Client: The target is a FabA/FabZ beta-hydroxyacyl-(acyl-carrier-protein) dehydratase from Weeksella, an enzyme of fatty acid synthesis. The site spans a strand, a neighboring helix and the loops around them.

Target sequence: MAVLHKFYTVISNEEKTENSYQVLIELNKNHSIFEGHFPGNPVTPGVCMIQIIKELVEEITQQKWRLNKLSNVKFMAIINPQEHPILHISLDIQKYHNRLRVKGMTVYESVVALKLSAEFENSML

Starting minibinder, 67 residues: ESEEVKAMKKNAEALLKGELPKDVGKDSAYSFGPQPEKEDKVLYKDPRIVIIARAKDAAITLRLSNN

Computed backbone of the complex, before any changes:
């Protein structure tokens, strides 16, 4: 079960090349997280934006992963789910031995909201 | 250290554990977001977590390592 239960839905997922994906998601603007973050002005938590990318990577690779390293994440714009619930997420997923190197970018309209470079490793039991 | 930085550290630690805090959505300081700064400023640094406010593009940069 995904950690972000009912937080978003995947509208489409297009593999552009072997390692490159364009994913379209819709945030659930009525999710209880947005009631507290922030009343009257909902803002998508940055931790949730990172978790979405992890869950997309797990769905694409059909495998569970654990975050080993976030070499760089830039939070460049606020995402208000009432104004911009539709997010475009581009992913580059490269496998190295038992690890993944992922580059991601989250965009609404022409605004880049997040850029991410991460390394994941196989999840242990 | 500000309440915003404390919340960013808490979020960063949760990410390293592969979890969300139990009170996500109840803590108004959870968001990472653009911060207008005149110069780059290290908001927090330890061996696993580095949080930087960047002047050039008004962004928060987060670096994490789970070692």
């Amino acid at each position: 079960m995904a950690v972000l239960h009912k937080f978003y839905t995947v509208i489409s997922n297009e593999e552009k090349t072997e390692n490159s994906y364009q994913v379209l998601i819709e945030l659930n603007k009525n999710h209880s997280i947005f009631e507290g973050h922030f009343p009257g002005n909902p803002v998508t938590p940055g931790v949730c934006m990172i978790q979405i990318i992890k869950e997309l990577v797990e769905e694409i690779t059909q495998q569970k992963w654990r975050l080993n390293k976030l070499s760089n994440v830039k939070f460049m714009a606020i995402i208000n789910p009432q104004e911009h619930p539709i997010l475009h997420i581009s992913l580059d997923i490269q496998k190295y031995h038992n690890r993944l190197r992922v580059k991601g970018m989250t965009v609404y309209e022409s605004v880049v909201a997040l850029k991410l470079s991460a390394e994941f490793e196989n999840s242990m039991l | 250290e500000s309440e915003e930085v404390k919340a960013m550290k808490k979020n960063a630690e949760a990410l390293l554990k592969g979890e969300l805090p139990k009170d996500v959505g109840k803590d108004s300081a959870y968001s990472f977001g653009p911060q207008p700064e005149k110069e780059d400023k290290v908001l927090y640094k330890d061996p696993r977590i580095v949080i930087i406010a960047r002047a050039k593009d008004a962004a928060i940069t987060l670096r994490l390592s789970n070692n």

How are mutations judged?

Consultant: Structures and outcomes alike come from computational prediction, not measurement. Each round mutates the best binder so far, called the reference, and is compared with it.

Client: Round 1 is T61V, in the binder's third strand, where threonine grazes target N72, V73 and K74. What happens?

Consultant: It underperforms badly in silico, with no reliable placement on the target. Valine swaps a hydroxyl for a methyl, but such light contacts don't explain the drop.

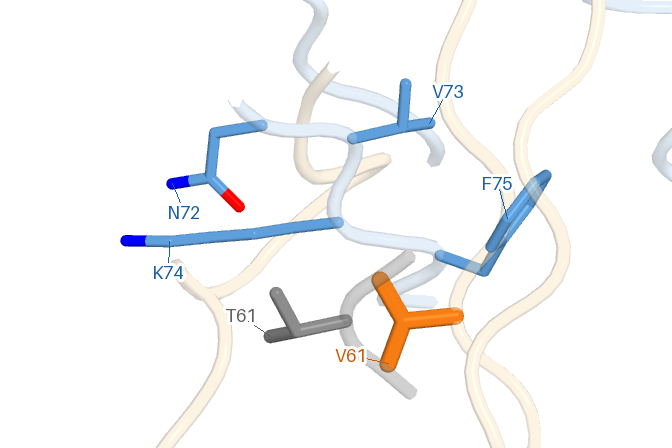
T61V beside N72, V73, K74 and F75, with the old side chain gray, the new one orange and target residues blue. Dashes in these pictures mark polar contacts in a single prediction; a bond that most other predictions lack is treated as absent in the text.

Client: Round 2 is G33Q, at a loop glycine that brushes target F75.

Consultant: This is predicted to boost binding and becomes the reference. Glutamine lightly touches target F38, V43 and I78, while binder P34 stops resting on I78. The added side chain may cover surface that glycine cannot reach.

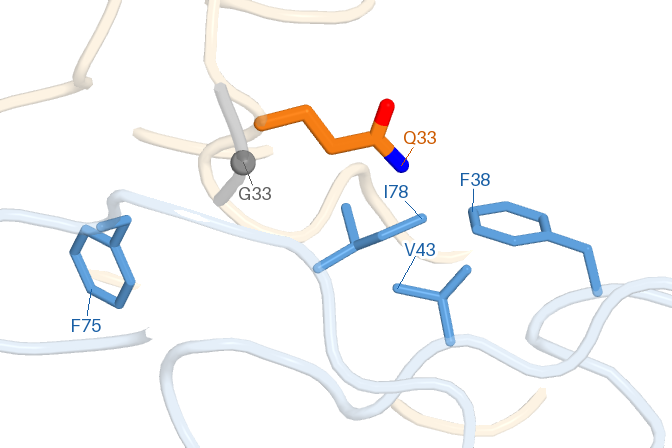
G33Q with target F38, V43, F75 and I78.

Client: In round 3, V24L changes a loop valine lying against target I33 and P45.

Consultant: Leucine outperforms valine in silico and is kept. It holds both contacts and reaches target C48, probably filling this hydrophobic patch better. Binder L20 also meets target Q51, and binder S31 hydrogen-bonds to the backbone of target G46.

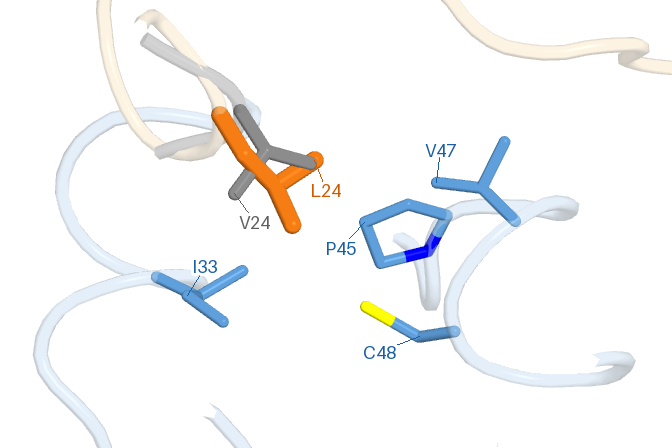
V24L with target I33, P45, V47 and C48.

Client: Round 4 tries T61V on this reference, where threonine still skims target N72, V73 and K74.

Consultant: Predicted binding diminishes sharply. The variant has no dependable pose, and the reference stands.

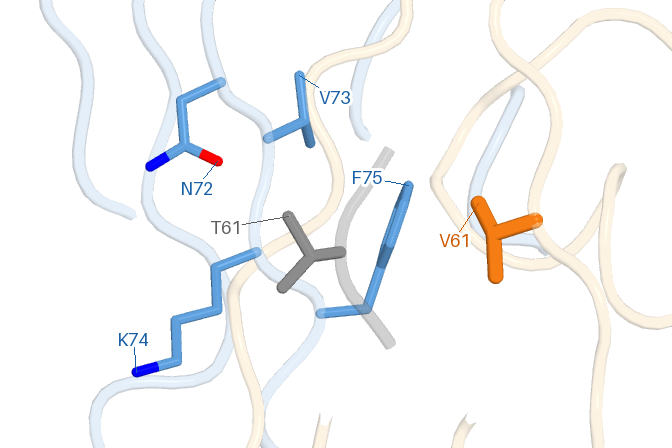
T61V near target N72, V73, K74 and F75.

Client: What about round 5, L15E? This leucine in the binder's first helix sits against target V47 and I50.

Consultant: It underperforms by a wide margin in silico and cannot be placed with confidence. Burying a charge against those nonpolar side chains is probably costly.

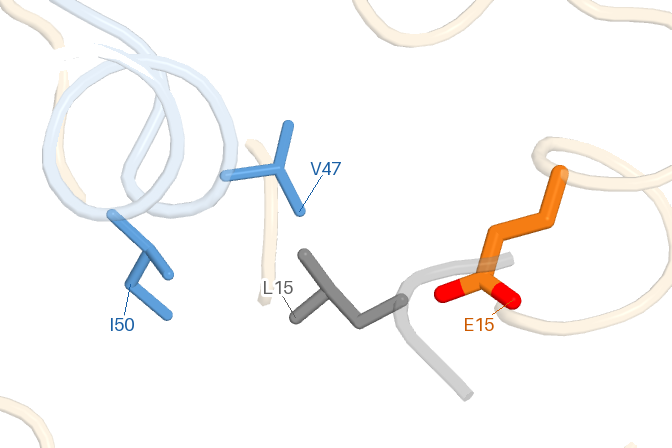
L15E with target V47 and I50.

Client: Round 6 is A29P, at a loop alanine just touching target H37 and F38.

Consultant: Predicted binding is essentially unchanged, so alanine stays. Proline makes the same faint contacts, suggesting that the loop tolerates its rigidity without benefiting.

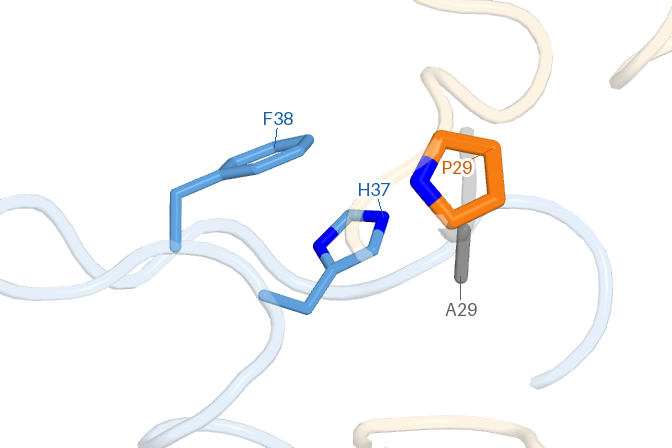
A29P with target H37 and F38.

Client: Round 7 pairs two loop mutations, D27G and D57P. D27 grazes target G36, and D57 forms a salt bridge with target K74.

Consultant: Together they outperform the reference in silico, and both carry forward. G27 still grazes G36, P57 has no lasting target contact, and binder R54 no longer lies near the similarly charged K74. Reduced repulsion or better loop geometry might outweigh the lost salt bridge, but neither mutation can be credited alone.

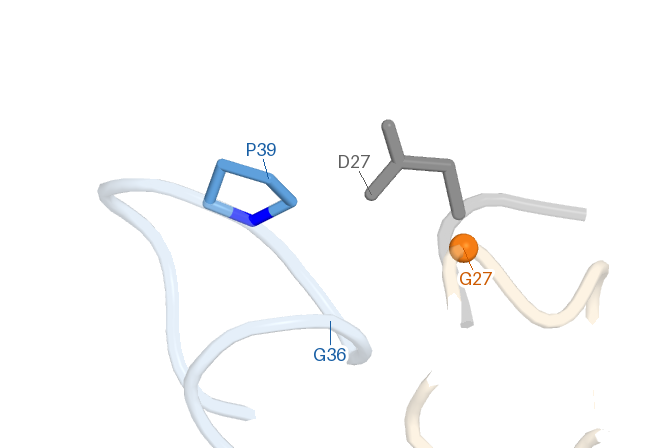
D27G with target G36 and P39.

Client: Round 8 returns to A29P, with alanine still brushing target H37 and F38.

Consultant: The two designs are about level in silico, so the reference holds. Proline brushes only F38, and binder S31 loses its hydrogen bond to target G46 at no apparent cost.

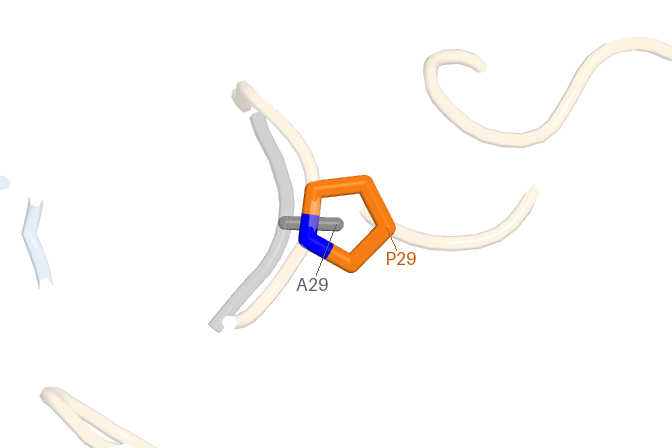
A29P in the binder's loop.

Client: Round 9 combines P34G and L62I. The loop proline rests on target F75, M76 and A77. L62, in the third strand, contacts F75 and shares a backbone hydrogen bond with target V73.

Consultant: The pair is predicted to diminish binding greatly. I62 keeps both interactions and adds side-chain contact with V73, but G34 has no steady partner. Binder N66 gains packing against target N68, while binder S31 loses its bond to target G46. Losing proline's surface and stiffness could be responsible, though isoleucine's branching may matter too.

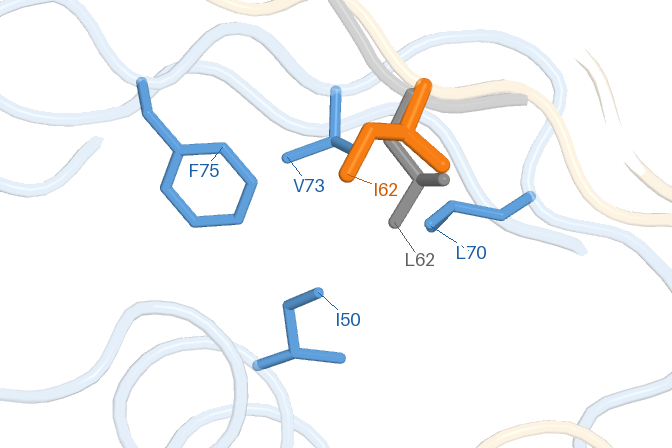
L62I with target I50, L70, V73 and F75.

Client: Round 10 brings L15M and L20Y. L15 touches target V47 and I50, while L20, in a loop, nestles among target V3, L4, V47 and Q51.

Consultant: This variant underperforms in silico. Methionine preserves both contacts, but tyrosine retains only Q51. Its ring may fit poorly where leucine sits, although the two effects aren't separated.

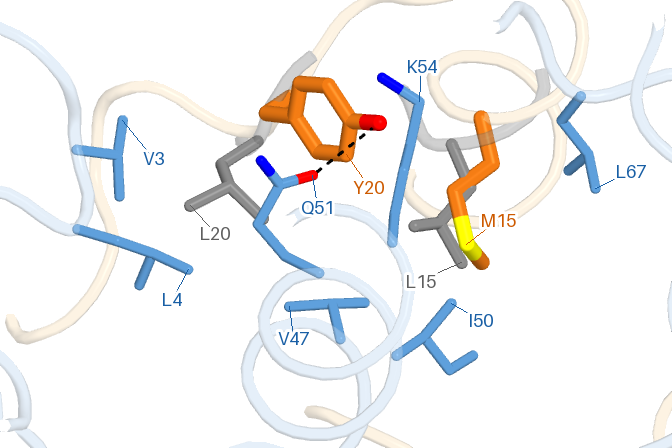
L15M and L20Y with target V3, L4, V47, I50 and Q51.

Client: And round 11, L15E with L62P? L15 lies against target V47 and I50, and L62 bonds to target V73 and leans on F75.

Consultant: Binding is predicted to diminish steeply, and no trustworthy pose emerges. L15E alone already has that effect, and proline may compound it because it lacks the backbone NH used in strand pairing.

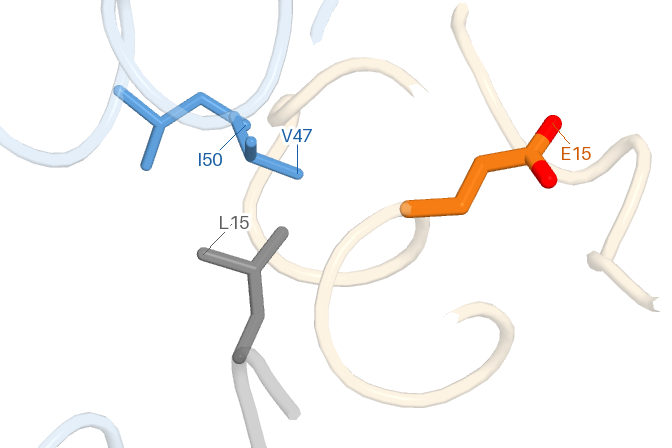
L15E beside target V47 and I50.

Client: Round 12 is Q33F plus N66D. Q33 now rests against target V43, and N66, in the third strand, hydrogen-bonds to the backbones of target L67 and N68.

Consultant: In silico it underperforms severely, leaving the binder's position uncertain. Phenylalanine might crowd the loop, and aspartate cannot donate a side-chain hydrogen bond as asparagine can. Either could be responsible.

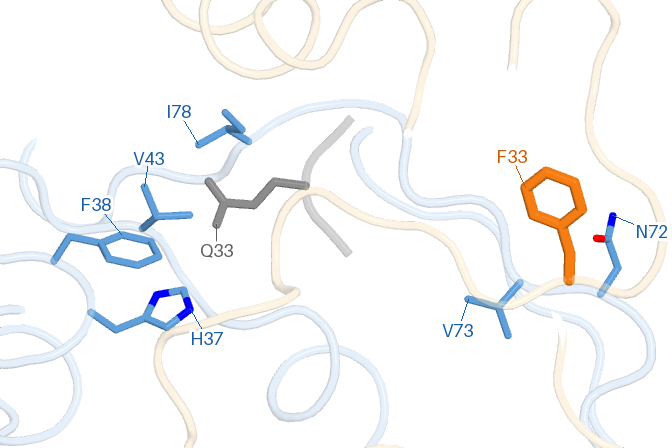
Q33F with target H37, F38, V43 and I78.

Client: Round 13 is I60L. This third-strand isoleucine meets target F75 through both its side chain and a backbone hydrogen bond.

Consultant: Leucine is predicted to diminish binding drastically, with no reliable pose. The two residues are the same size, so shape probably matters: isoleucine branches next to the backbone, which favors strands and may suit F75.

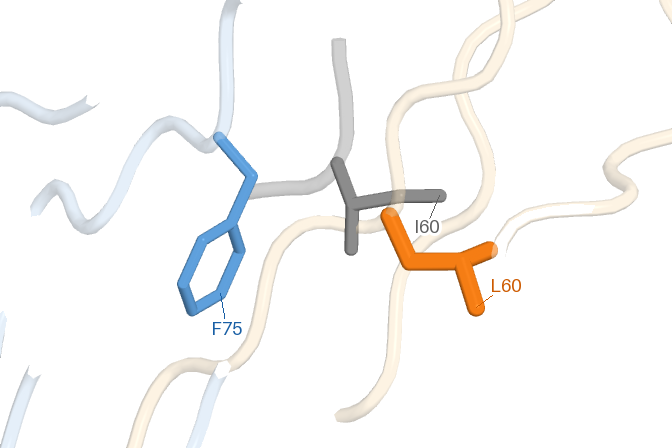
I60L with target F75.

Client: Round 14 joins A58L and L64I. The loop alanine skims target F75 and M76, while L64, in the third strand, lies against target L70 and bonds to its backbone.

Consultant: The combination underperforms in silico. Both positions keep their contacts, but binder A59 loses contact with target K74, and binder N66 loses its bond to target L67. The strand may shift subtly, through either mutation.

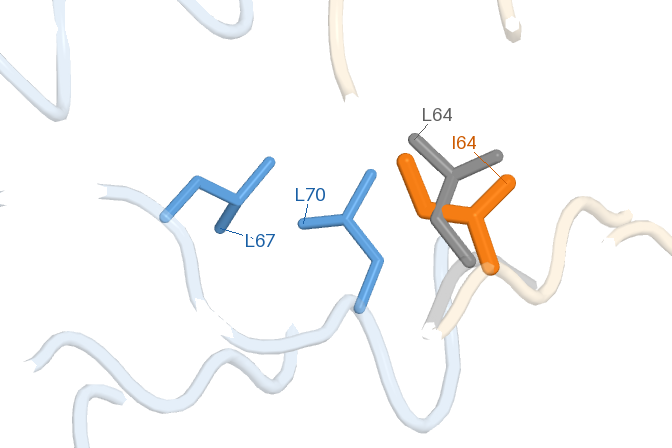
L64I with target L67 and L70.

Client: Round 15 couples Q35M with T61V. Q35, in a loop, has no steady target contact, and T61 grazes target N72, V73 and K74.

Consultant: The pair is predicted to boost binding and becomes the reference. Neither position changes its contacts. Elsewhere, binder R63 hydrogen-bonds to target N72, binder N66 settles against target N68, and binder R54 is back near target K74. Binder L20, S31 and A59 lose their links to target V3, G46 and K74, respectively. Given rounds 1 and 4, valine's effect seems to depend on context, perhaps Q35M or the round 7 mutations. The contacts don't reveal which.

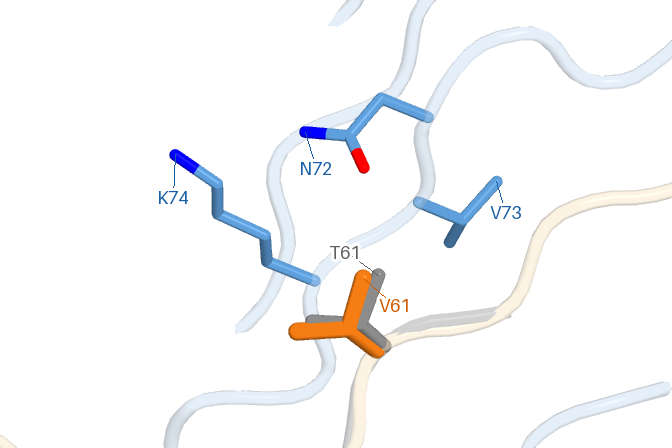
T61V with target N72, V73 and K74.

Client: Round 16 is R54Y, in the second strand, where arginine sits near the positive charge of target K74.

Consultant: Tyrosine underperforms heavily in silico and yields no dependable pose. Charge repulsion doesn't explain that; arginine may instead support the binder's own fold.

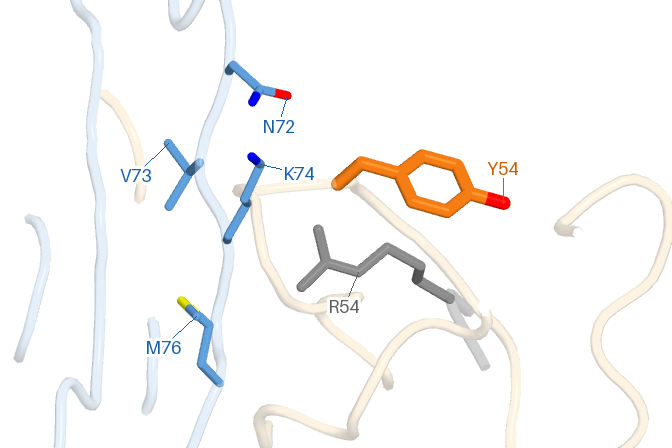
R54Y with target N72, V73, K74 and M76.

Client: Round 17 introduces G18W and A59F. The loop glycine brushes target A2, and the third-strand alanine rests on target M76.

Consultant: They are predicted to diminish binding markedly, and the binder has no clear placement. One or both rings may be too bulky, or the loop may need glycine's flexibility.

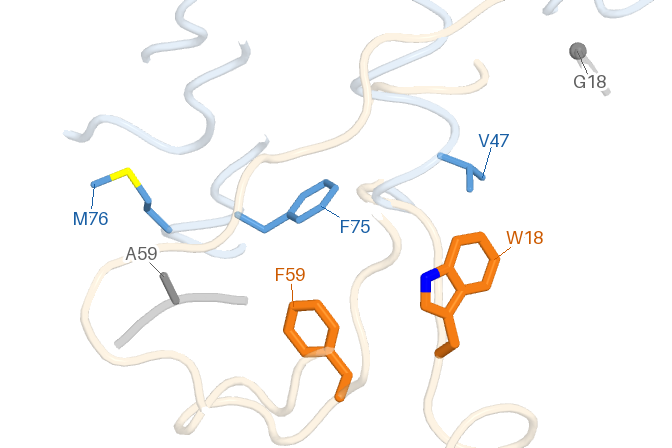
G18W and A59F with target V47, F75 and M76.

Client: Round 18 makes the loop mutations E19Y and Y30R. E19 lightly touches target A2, and Y30 skims target H37.

Consultant: The variant greatly underperforms in silico, without a credible pose, so the reference stays. These faint contacts don't account for it, though altered loop structure might.

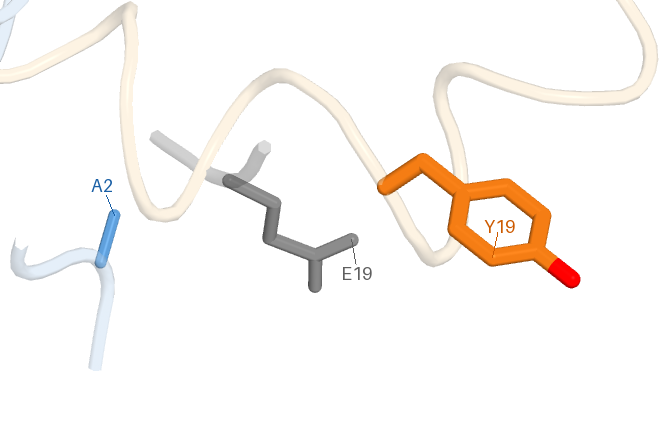
E19Y with target A2.

Client: Which design comes out best overall?

Consultant: The round 15 design, carrying V24L, D27G, G33Q, Q35M, D57P and T61V. It far outperforms the start in silico, and its interface is confidently predicted.

Final sequence: ESEEVKAMKKNAEALLKGELPKDLGKGSAYSFQPMPEKEDKVLYKDPRIVIIARAKPAAIVLRLSNN

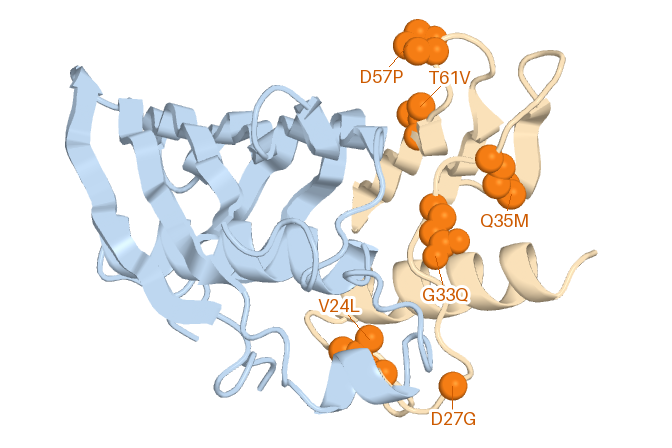
The final complex, with the target pale blue, the binder pale orange and side chains that differ from the start as orange spheres.

Client: So what does this target want from a binder?

Consultant: The predictions favor a strand whose I60, L62, L64 and N66 pair backbone to backbone with target F75, V73, L70 and N68. Isoleucine is strongly preferred to leucine at binder position 60, and R63 adds a hydrogen bond to target N72.

Beside the strand, they favor aliphatic side chains: binder L15 against target V47 and I50, L20 against target A2, L4 and Q51, and L24 against target I33, P45 and C48. Glutamine is preferred to glycine at binder position 33, reaching target V43 and I78, while its neighbors F32 and P34 cover target F75 and M76.

They argue against a negative charge at binder position 15 and tyrosine at 54, and accept valine at 61 only in some contexts. More tentatively, because these mutations come in pairs, they disfavor glycine at 34, proline in the pairing strand, and aromatic rings at 18, 19, 20, 33 or 59.